User: A lone tyrosine sits among lysines, arginines and small nonpolar residues on a helical face of ribonuclease P protein component 4, from Candidatus Woesearchaeota. That face is the target for a minibinder.

Target sequence: MQIKGKRRHKRKPSKAVGNAKTLVSRLFSMADEANDRSLADRYVQIARKTAMKVKLKLDSCFKRRYCHNCHTYLRPSVNCRVRLRKNMVVYYCLDCKHFNRIGYKKKIQP

Starting binder: MSKKKQKEQLEEQKDFLEWQIDVIKDEKEEMKKSGGSDPEQIQQLEDLIDFVKNQKEQLKKQIEQLQ

The predicted pose of the binder on its target:
């Protein structure tokens, strides 16, 4: 019986990953500048679709900018609260009441 | 890397950009159907489409150089 492609390490960068990174970065910049919240959320939706298309794993600097439950763009002091915990940053989404936990790492010293 | 493999990689990137343009166009049309969107918001999506189209044109030129 053939195992359906659920390999743990099947993520292979597409040749378009560079293009996708550029577009994702621009989309998050546009979301940050958007005056209307629904427009910012649309930019996040496009960025997520773009990353999924090429199997791009988003960096933490982008992952912390939207709620992973309702996918709204997060603006500290507007629709989310930021709290520091031991080895993570918690972004509490005020729209859907979801705790978004982003771990952080110290840089490895040579 | 051979020119043939380089061309195939660039064509994959071009196809991705074409897909991206379609995604943004679909989002723009959904925004128009929802009503209440102002022309500035539509223009921002159109500017993004133009940005991606310019990237696609650069890839087309690179592909032509590998002939």
């Amino acid at each position: 019986m053939q195992i359906k492609g659920k390999r743990r390490h099947k993520r292979k960068p597409s040749k378009a990953v560079g293009n996708a990174k550029t577009l994702v970065s621009r989309l998050f910049s546009m979301a940050d500048e958007a005056n209307d919240r629904s427009l910012a959320d649309r930019y996040v939706q496009i960025a997520r679709k773009t990353a999924m298309k090429v199997k791009l794993k988003l960096d933490s600097c982008f992952k912390r900018r939207y709620c992973h439950n309702c996918h709204t763009y997060l603006r500290p002091s507007v629709n989310c609260r930021v709290r520091l915990r031991k080895n993570m940053v918690v972004y509490y989404c005020l729209d859907c009441k979801h705790f978004n936990r982003i771990g952080y790492k110290k840089k490895i010293q040579p | 890397m051979s020119k043939k493999k380089q061309k195939e990689q660039l064509e994959e990137q071009k196809d991705f950009l074409e897909w991206q343009i379609d995604v943004i166009k679909d989002e723009k049309e959904e925004m128009k159907k929802s009503g209440g969107s102002d022309p500035e918001q539509i223009q921002q999506l159109e500017d993004l489409i133009d940005f991606v189209k310019n990237q696609k044109e650069q890839l087309k030129k690179q592909i032509e150089q590998l002939q």

How do the two meet?

Advisor: The binder's first helix runs from target K15 past T50 to R42, while its second meets that tyrosine, Y43, and the patch around R26. All structures and effects here are computed by modelling the interface, not measured.

User: What does W19H do in the binder?

Advisor: It is predicted to bind far worse. Binder W19 lies against target K49, T50 and K53, and with histidine there is no reliable placement of the binder. The broad indole probably covers the lysines' carbon chains as a small, polar ring cannot.

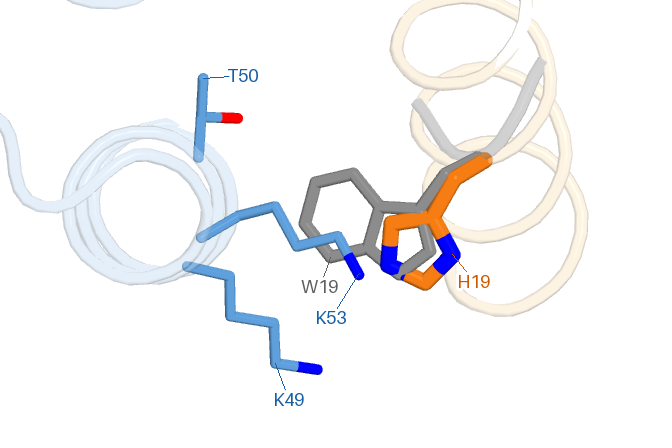
W19H overlaid on the earlier pose near target K49, T50 and K53, with the old side chain gray, the new orange and target residues blue. Each close-up shows one of several predicted models, with close polar atoms joined by dashes; the text follows the consensus of the predictions, so the two can differ.

User: And F16L+W19H+M31F?

Advisor: This is computed to be strongly unfavorable, with no dependable pose. Originally, binder F16 nestles among target A16, N19, A20, L23, T50, K53 and V54, and binder M31 touches target R42. Since W19H is damaging alone, the other mutations cannot be judged here.

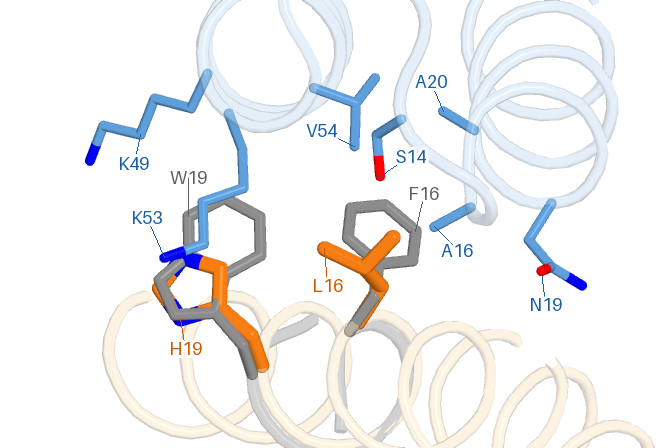
F16L and W19H on the earlier pose, near target A16, K49, K53 and V54.

User: What about Q9R+F16Q+V23F?

Advisor: Predicted binding is much worse, and the pose becomes uncertain. The variant puts a positive charge by target K15, a polar amide in the largely nonpolar seat of binder F16, and a bulky ring where valine only grazed target I46 and K49. Any of these could contribute.

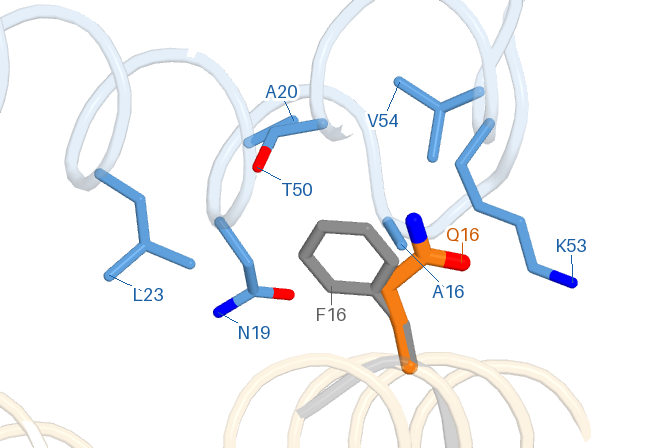
F16Q on the earlier pose, among target A16, A20, L23 and V54.

User: How does F16W+Q20F+F51L fare?

Advisor: The combination is computed to be highly unfavorable and yields no trustworthy pose. Q20F removes the amide that hydrogen-bonds to target T50, and F51L takes a ring away from target T22, L23 and R26. Enlarging neighboring binder positions 16 and 20 might also crowd the interface, though no cause is isolated.

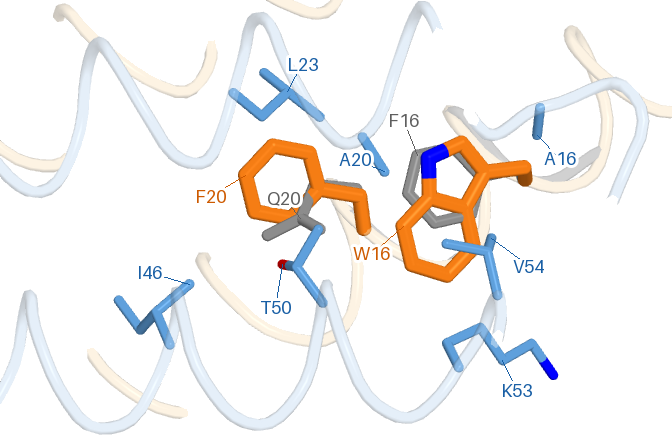
F16W and Q20F on the earlier pose, near target L23, I46, T50 and V54.

User: What happens with M1S?

Advisor: Predicted binding is about the same. Neither residue at the binder's tip keeps contact with the target. Binder Q20 loses its packing against target T50, at no evident cost, and the starting sequence remains the working design.

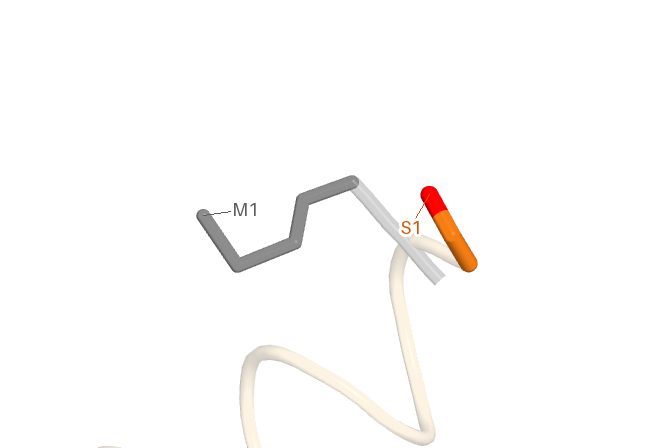
M1S, with the old binder laid onto the new pose and no target residue near enough to draw.

User: And E27S+Q41F+F51W?

Advisor: That variant is predicted to bind far worse, with no convincing pose. Serine cannot keep binder E27's salt bridge to target R42, while larger rings arrive beside target D36 and L39 and beside R26. The lost charge pair is a plausible cause, but so is the added bulk.

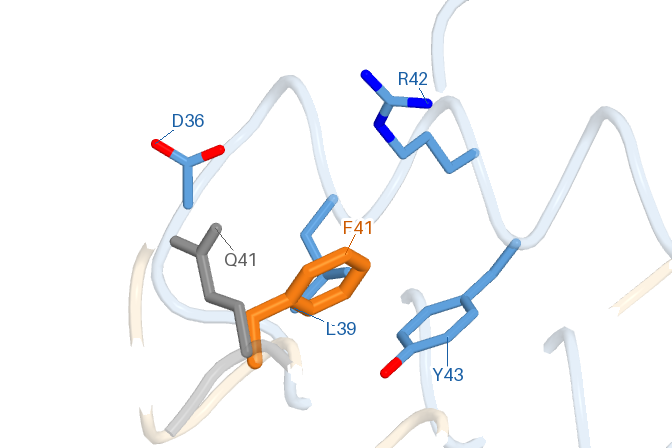
Q41F on the earlier pose, by target D36, L39, R42 and Y43.

User: What about Q13D+E27F+Q41M?

Advisor: These are computed to be very unfavorable together, again leaving the placement unresolved. Binder Q13 had rested on target K15, A16 and N19, and binder Q41 on target D36 and L39. E27F also removes the acid paired with target R42, but its share of the damage is unknown.

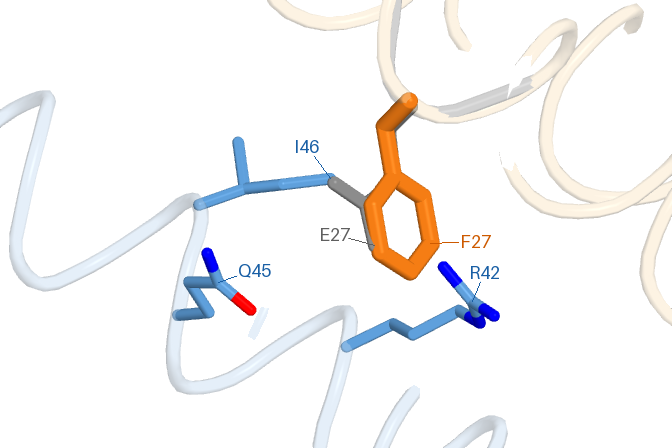
E27F on the earlier pose, facing target R42, Q45 and I46.

User: What does F51H do?

Advisor: It is computed to be roughly neutral. Phenylalanine touched target T22, L23 and R26, whereas histidine reaches only R26. Elsewhere, binder V23 and I24 gain packing on target K49 and I46, while binder Q44 loses its hydrogen bond to target Y43. The phenyl ring seems dispensable, though the working design stays unchanged.

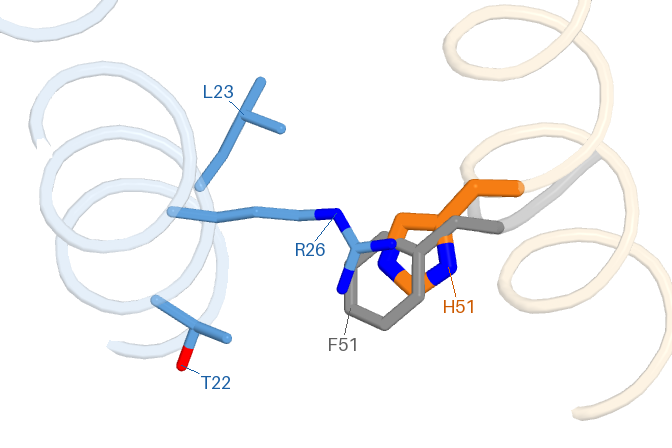
F51H beside target T22, L23 and R26.

User: And Q9D?

Advisor: This variant is predicted to bind better. Glutamine simply leaned on target K15; aspartate keeps that contact and adds a salt bridge, which likely explains the gain. Binder E12 also picks up a hydrogen bond to the backbone of the same lysine, although binder L48 loses some packing. Q9D enters the working design.

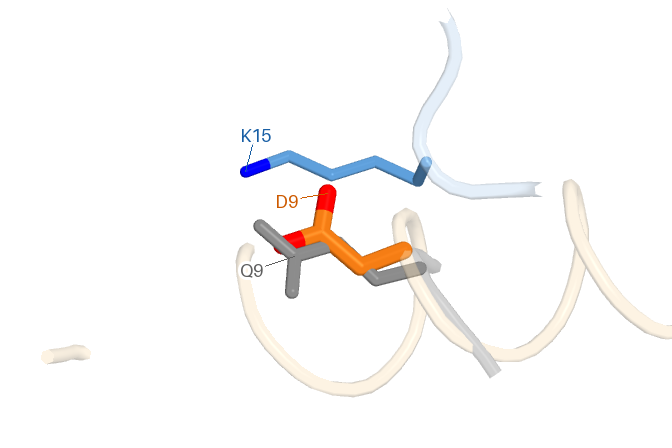
Q9D next to target K15.

User: What does F16L do on that background?

Advisor: It is computed to be strongly unfavorable. Phenylalanine spans target A16, N19, A20, T50, K53 and V54, and leucine gives no reliable pose. Both are hydrophobic, so the size and flat shape of the ring probably matter.

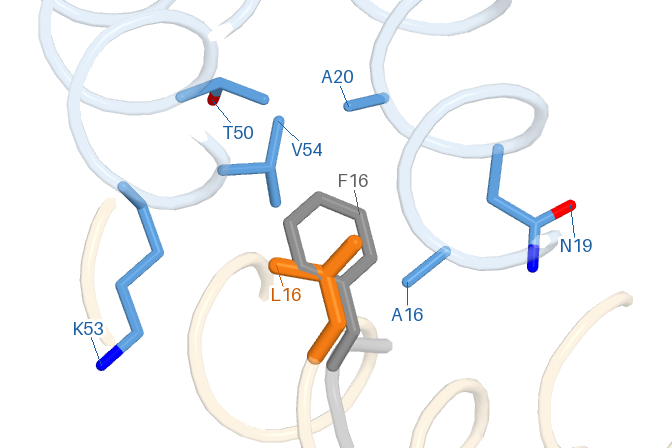
F16L amid target A16, N19, A20, T50, K53 and V54.

User: How about E18V?

Advisor: The variant is predicted to bind about as well as the working design. Neither glutamate nor valine holds a steady contact with the target, and the small rearrangements elsewhere have no clear net effect. It is not carried forward.

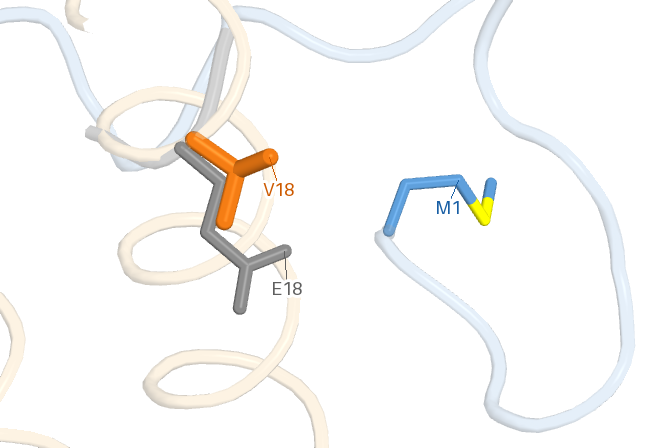
E18V, with target M1 drawn.

User: And F16Y+M31F+F51H?

Advisor: The combination is computed to be favorable. Binder Y16 retains target A16, K53 and V54, a narrower footprint than phenylalanine had. Where methionine met only target R42, binder F31 spreads over S38, L39 and R42, and nearby binder S34 gains a hydrogen bond to target S38. Binder H51 just skims target R26.

The wider coverage at position 31 is an appealing explanation, and F51H was neutral earlier, but no variant separates out the effect of F16Y or M31F. All three join Q9D in the working design.

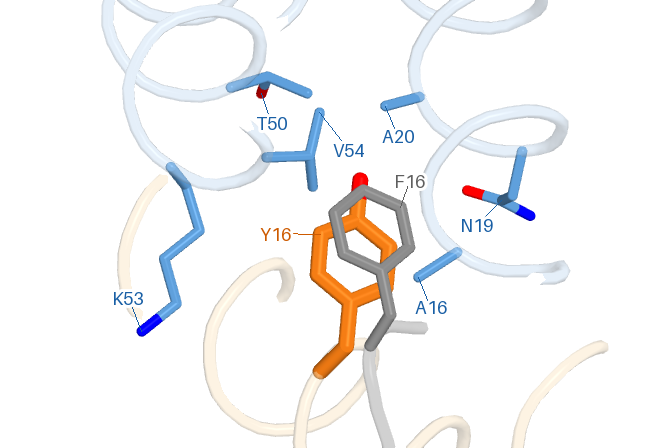
F16Y by target A16, N19, A20, T50, K53 and V54.

User: What follows from Y16R+F31L+Q41F?

Advisor: Predicted binding is far worse, with no credible pose. Arginine brings positive charge near target K53, leucine replaces the ring over target S38, L39 and R42, and phenylalanine replaces an amide beside target D36. Repulsion and poorer packing are both possible.

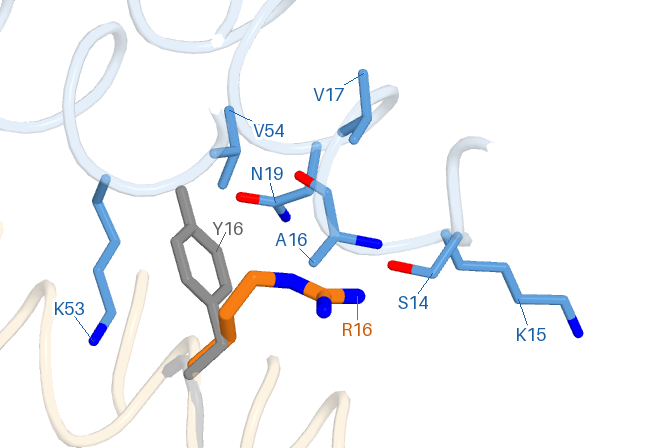
Y16R on the earlier pose, near target K15, A16, K53 and V54.

User: And Y16L+Q41S+H51Y?

Advisor: This set is computed to be highly unfavorable, although a pose survives. Binder L16 keeps target A16 and V54 but loses K53, and binder S41 scarcely reaches target D36 and L39. Binder Y51 settles against target R26. The result fits the earlier trouble with leucine at 16, though the shorter residue at 41 may add to it.

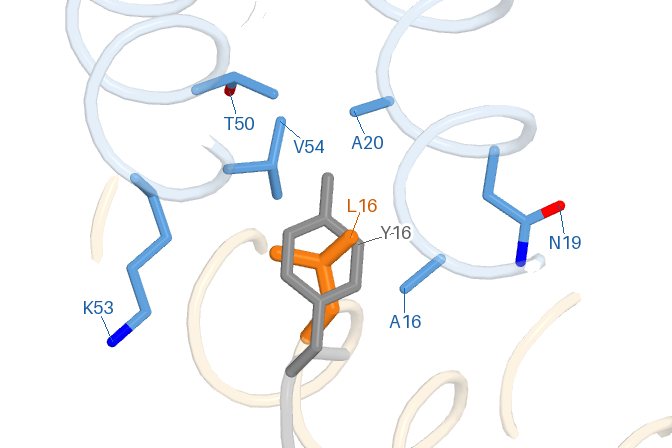
Y16L among target A16, T50, K53 and V54.

User: What about E12D+W19H+D38S?

Advisor: It is predicted to bind much worse, and no clear pose emerges. Binder E12 and D38 have no steady target contacts in the working design, so suspicion falls on losing the tryptophan over target K49, T50 and K53.

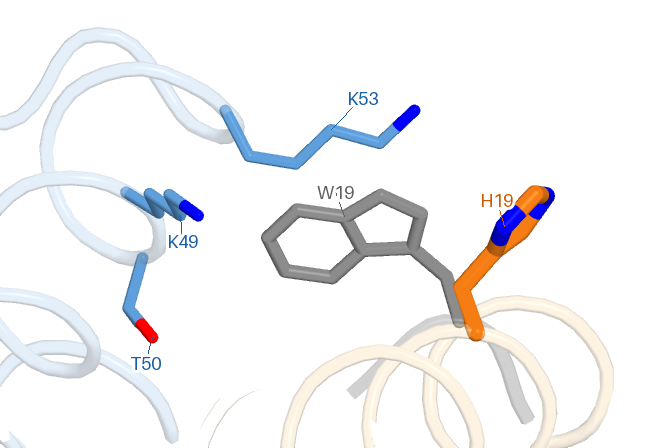
W19H on the earlier pose, against target K49, T50 and K53.

User: How does W19F+Q41S+Q44A do?

Advisor: The computed effect is strongly unfavorable, with the pose in doubt. Phenylalanine offers target K49, T50 and K53 a smaller ring, serine shortens the reach toward target D36 and L39, and alanine cannot hydrogen-bond to target Y43 as binder Q44 did. Whether W19F alone would be tolerated remains open.

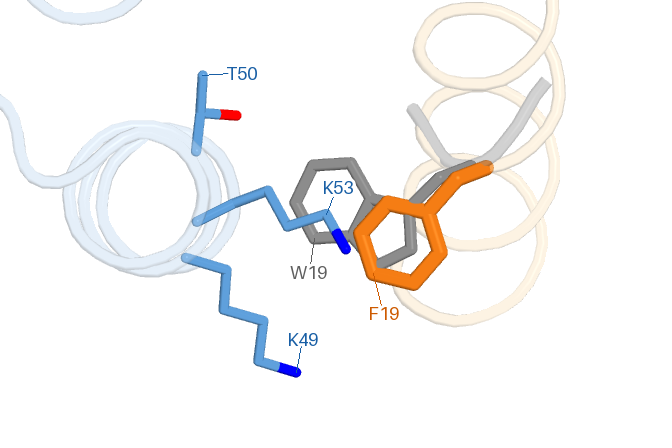
W19F on the earlier pose, near target K49, T50 and K53.

User: And W19H by itself in the current working design?

Advisor: It is predicted to bind far worse here too. The binder adopts a different pose, where histidine has no lasting contact with the target. The mutations gathered so far apparently cannot make up for losing tryptophan's packing on target K49, T50 and K53.

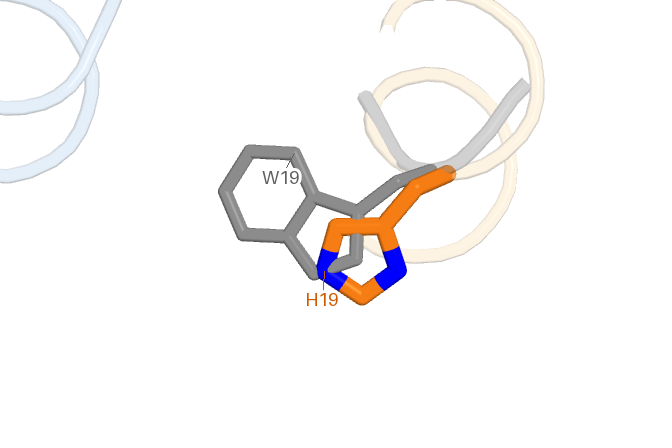
W19H, with the old binder laid onto the new pose and no target residue within drawing range.

User: What does H51Y do alone?

Advisor: Predicted binding hardly changes. Tyrosine rests on target R26, which histidine only brushed. Binder D9 and E12 regain contacts around target K15, while binder S34 loses its hydrogen bond to target S38. H51Y thus seems an unlikely cause of the drop with Y16L+Q41S+H51Y. The working design keeps histidine.

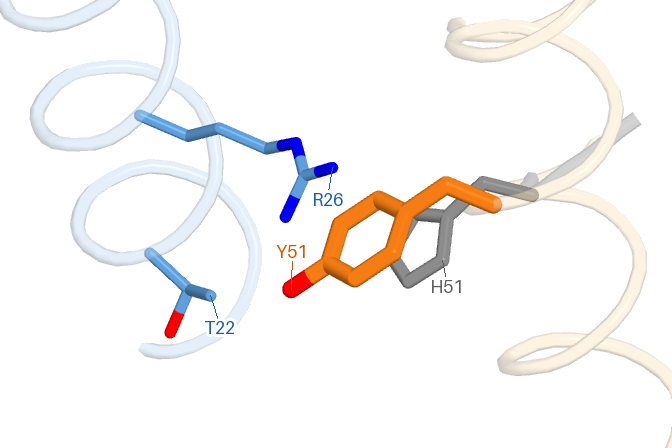
H51Y beside target T22 and R26.

User: And Q13I?

Advisor: It is computed to be about neutral and is not kept. Isoleucine lies against target K15 just as glutamine did, suggesting that this contact needs no amide.

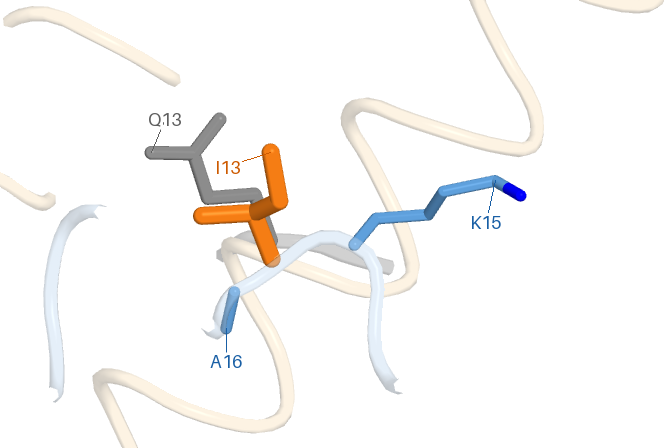
Q13I next to target K15 and A16.

User: Which design comes out best overall?

Advisor: The one carrying Q9D+F16Y+M31F+F51H. It is predicted to bind far better than the start, with a confidently modelled interface.

Its sequence: MSKKKQKEDLEEQKDYLEWQIDVIKDEKEEFKKSGGSDPEQIQQLEDLIDHVKNQKEQLKKQIEQLQ

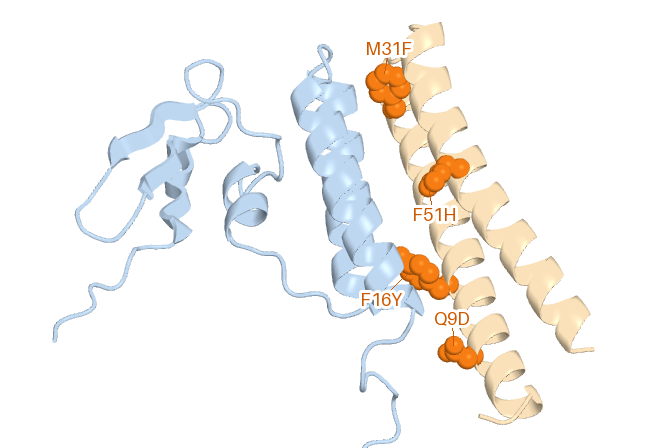
The whole final complex, with the target pale blue, the binder pale orange and side chains that differ from the start as orange spheres.

User: What does this target want from a binder?

Advisor: The predictions favor aromatic side chains along the binder's first helix. The clearest cases are tryptophan at 19, over target K49, T50 and K53, and phenylalanine or tyrosine at 16, against target A16, K53 and V54. Phenylalanine at 31 covers target S38, L39 and R42, though its benefit appears only in combination.

They also favor acids facing the target's positive charges. Aspartate at 9 is computed to help by itself, although its salt bridge to target K15 is not a steady feature of the final model. Binder E27 pairs there with target R42 and K49. On the second helix, binder Q41 meets target D36 and L39, and binder Q44 hydrogen-bonds to target Y43. Variants replacing E27, Q41 or Q44 are all predicted to bind far worse, but always carry other mutations, so keeping these residues is a precaution.

Binder positions 1, 13, 18 and 51 tolerate the single substitutions tried. What the predictions most clearly advise against is shrinking the central aromatics, to leucine at 16 or histidine at 19.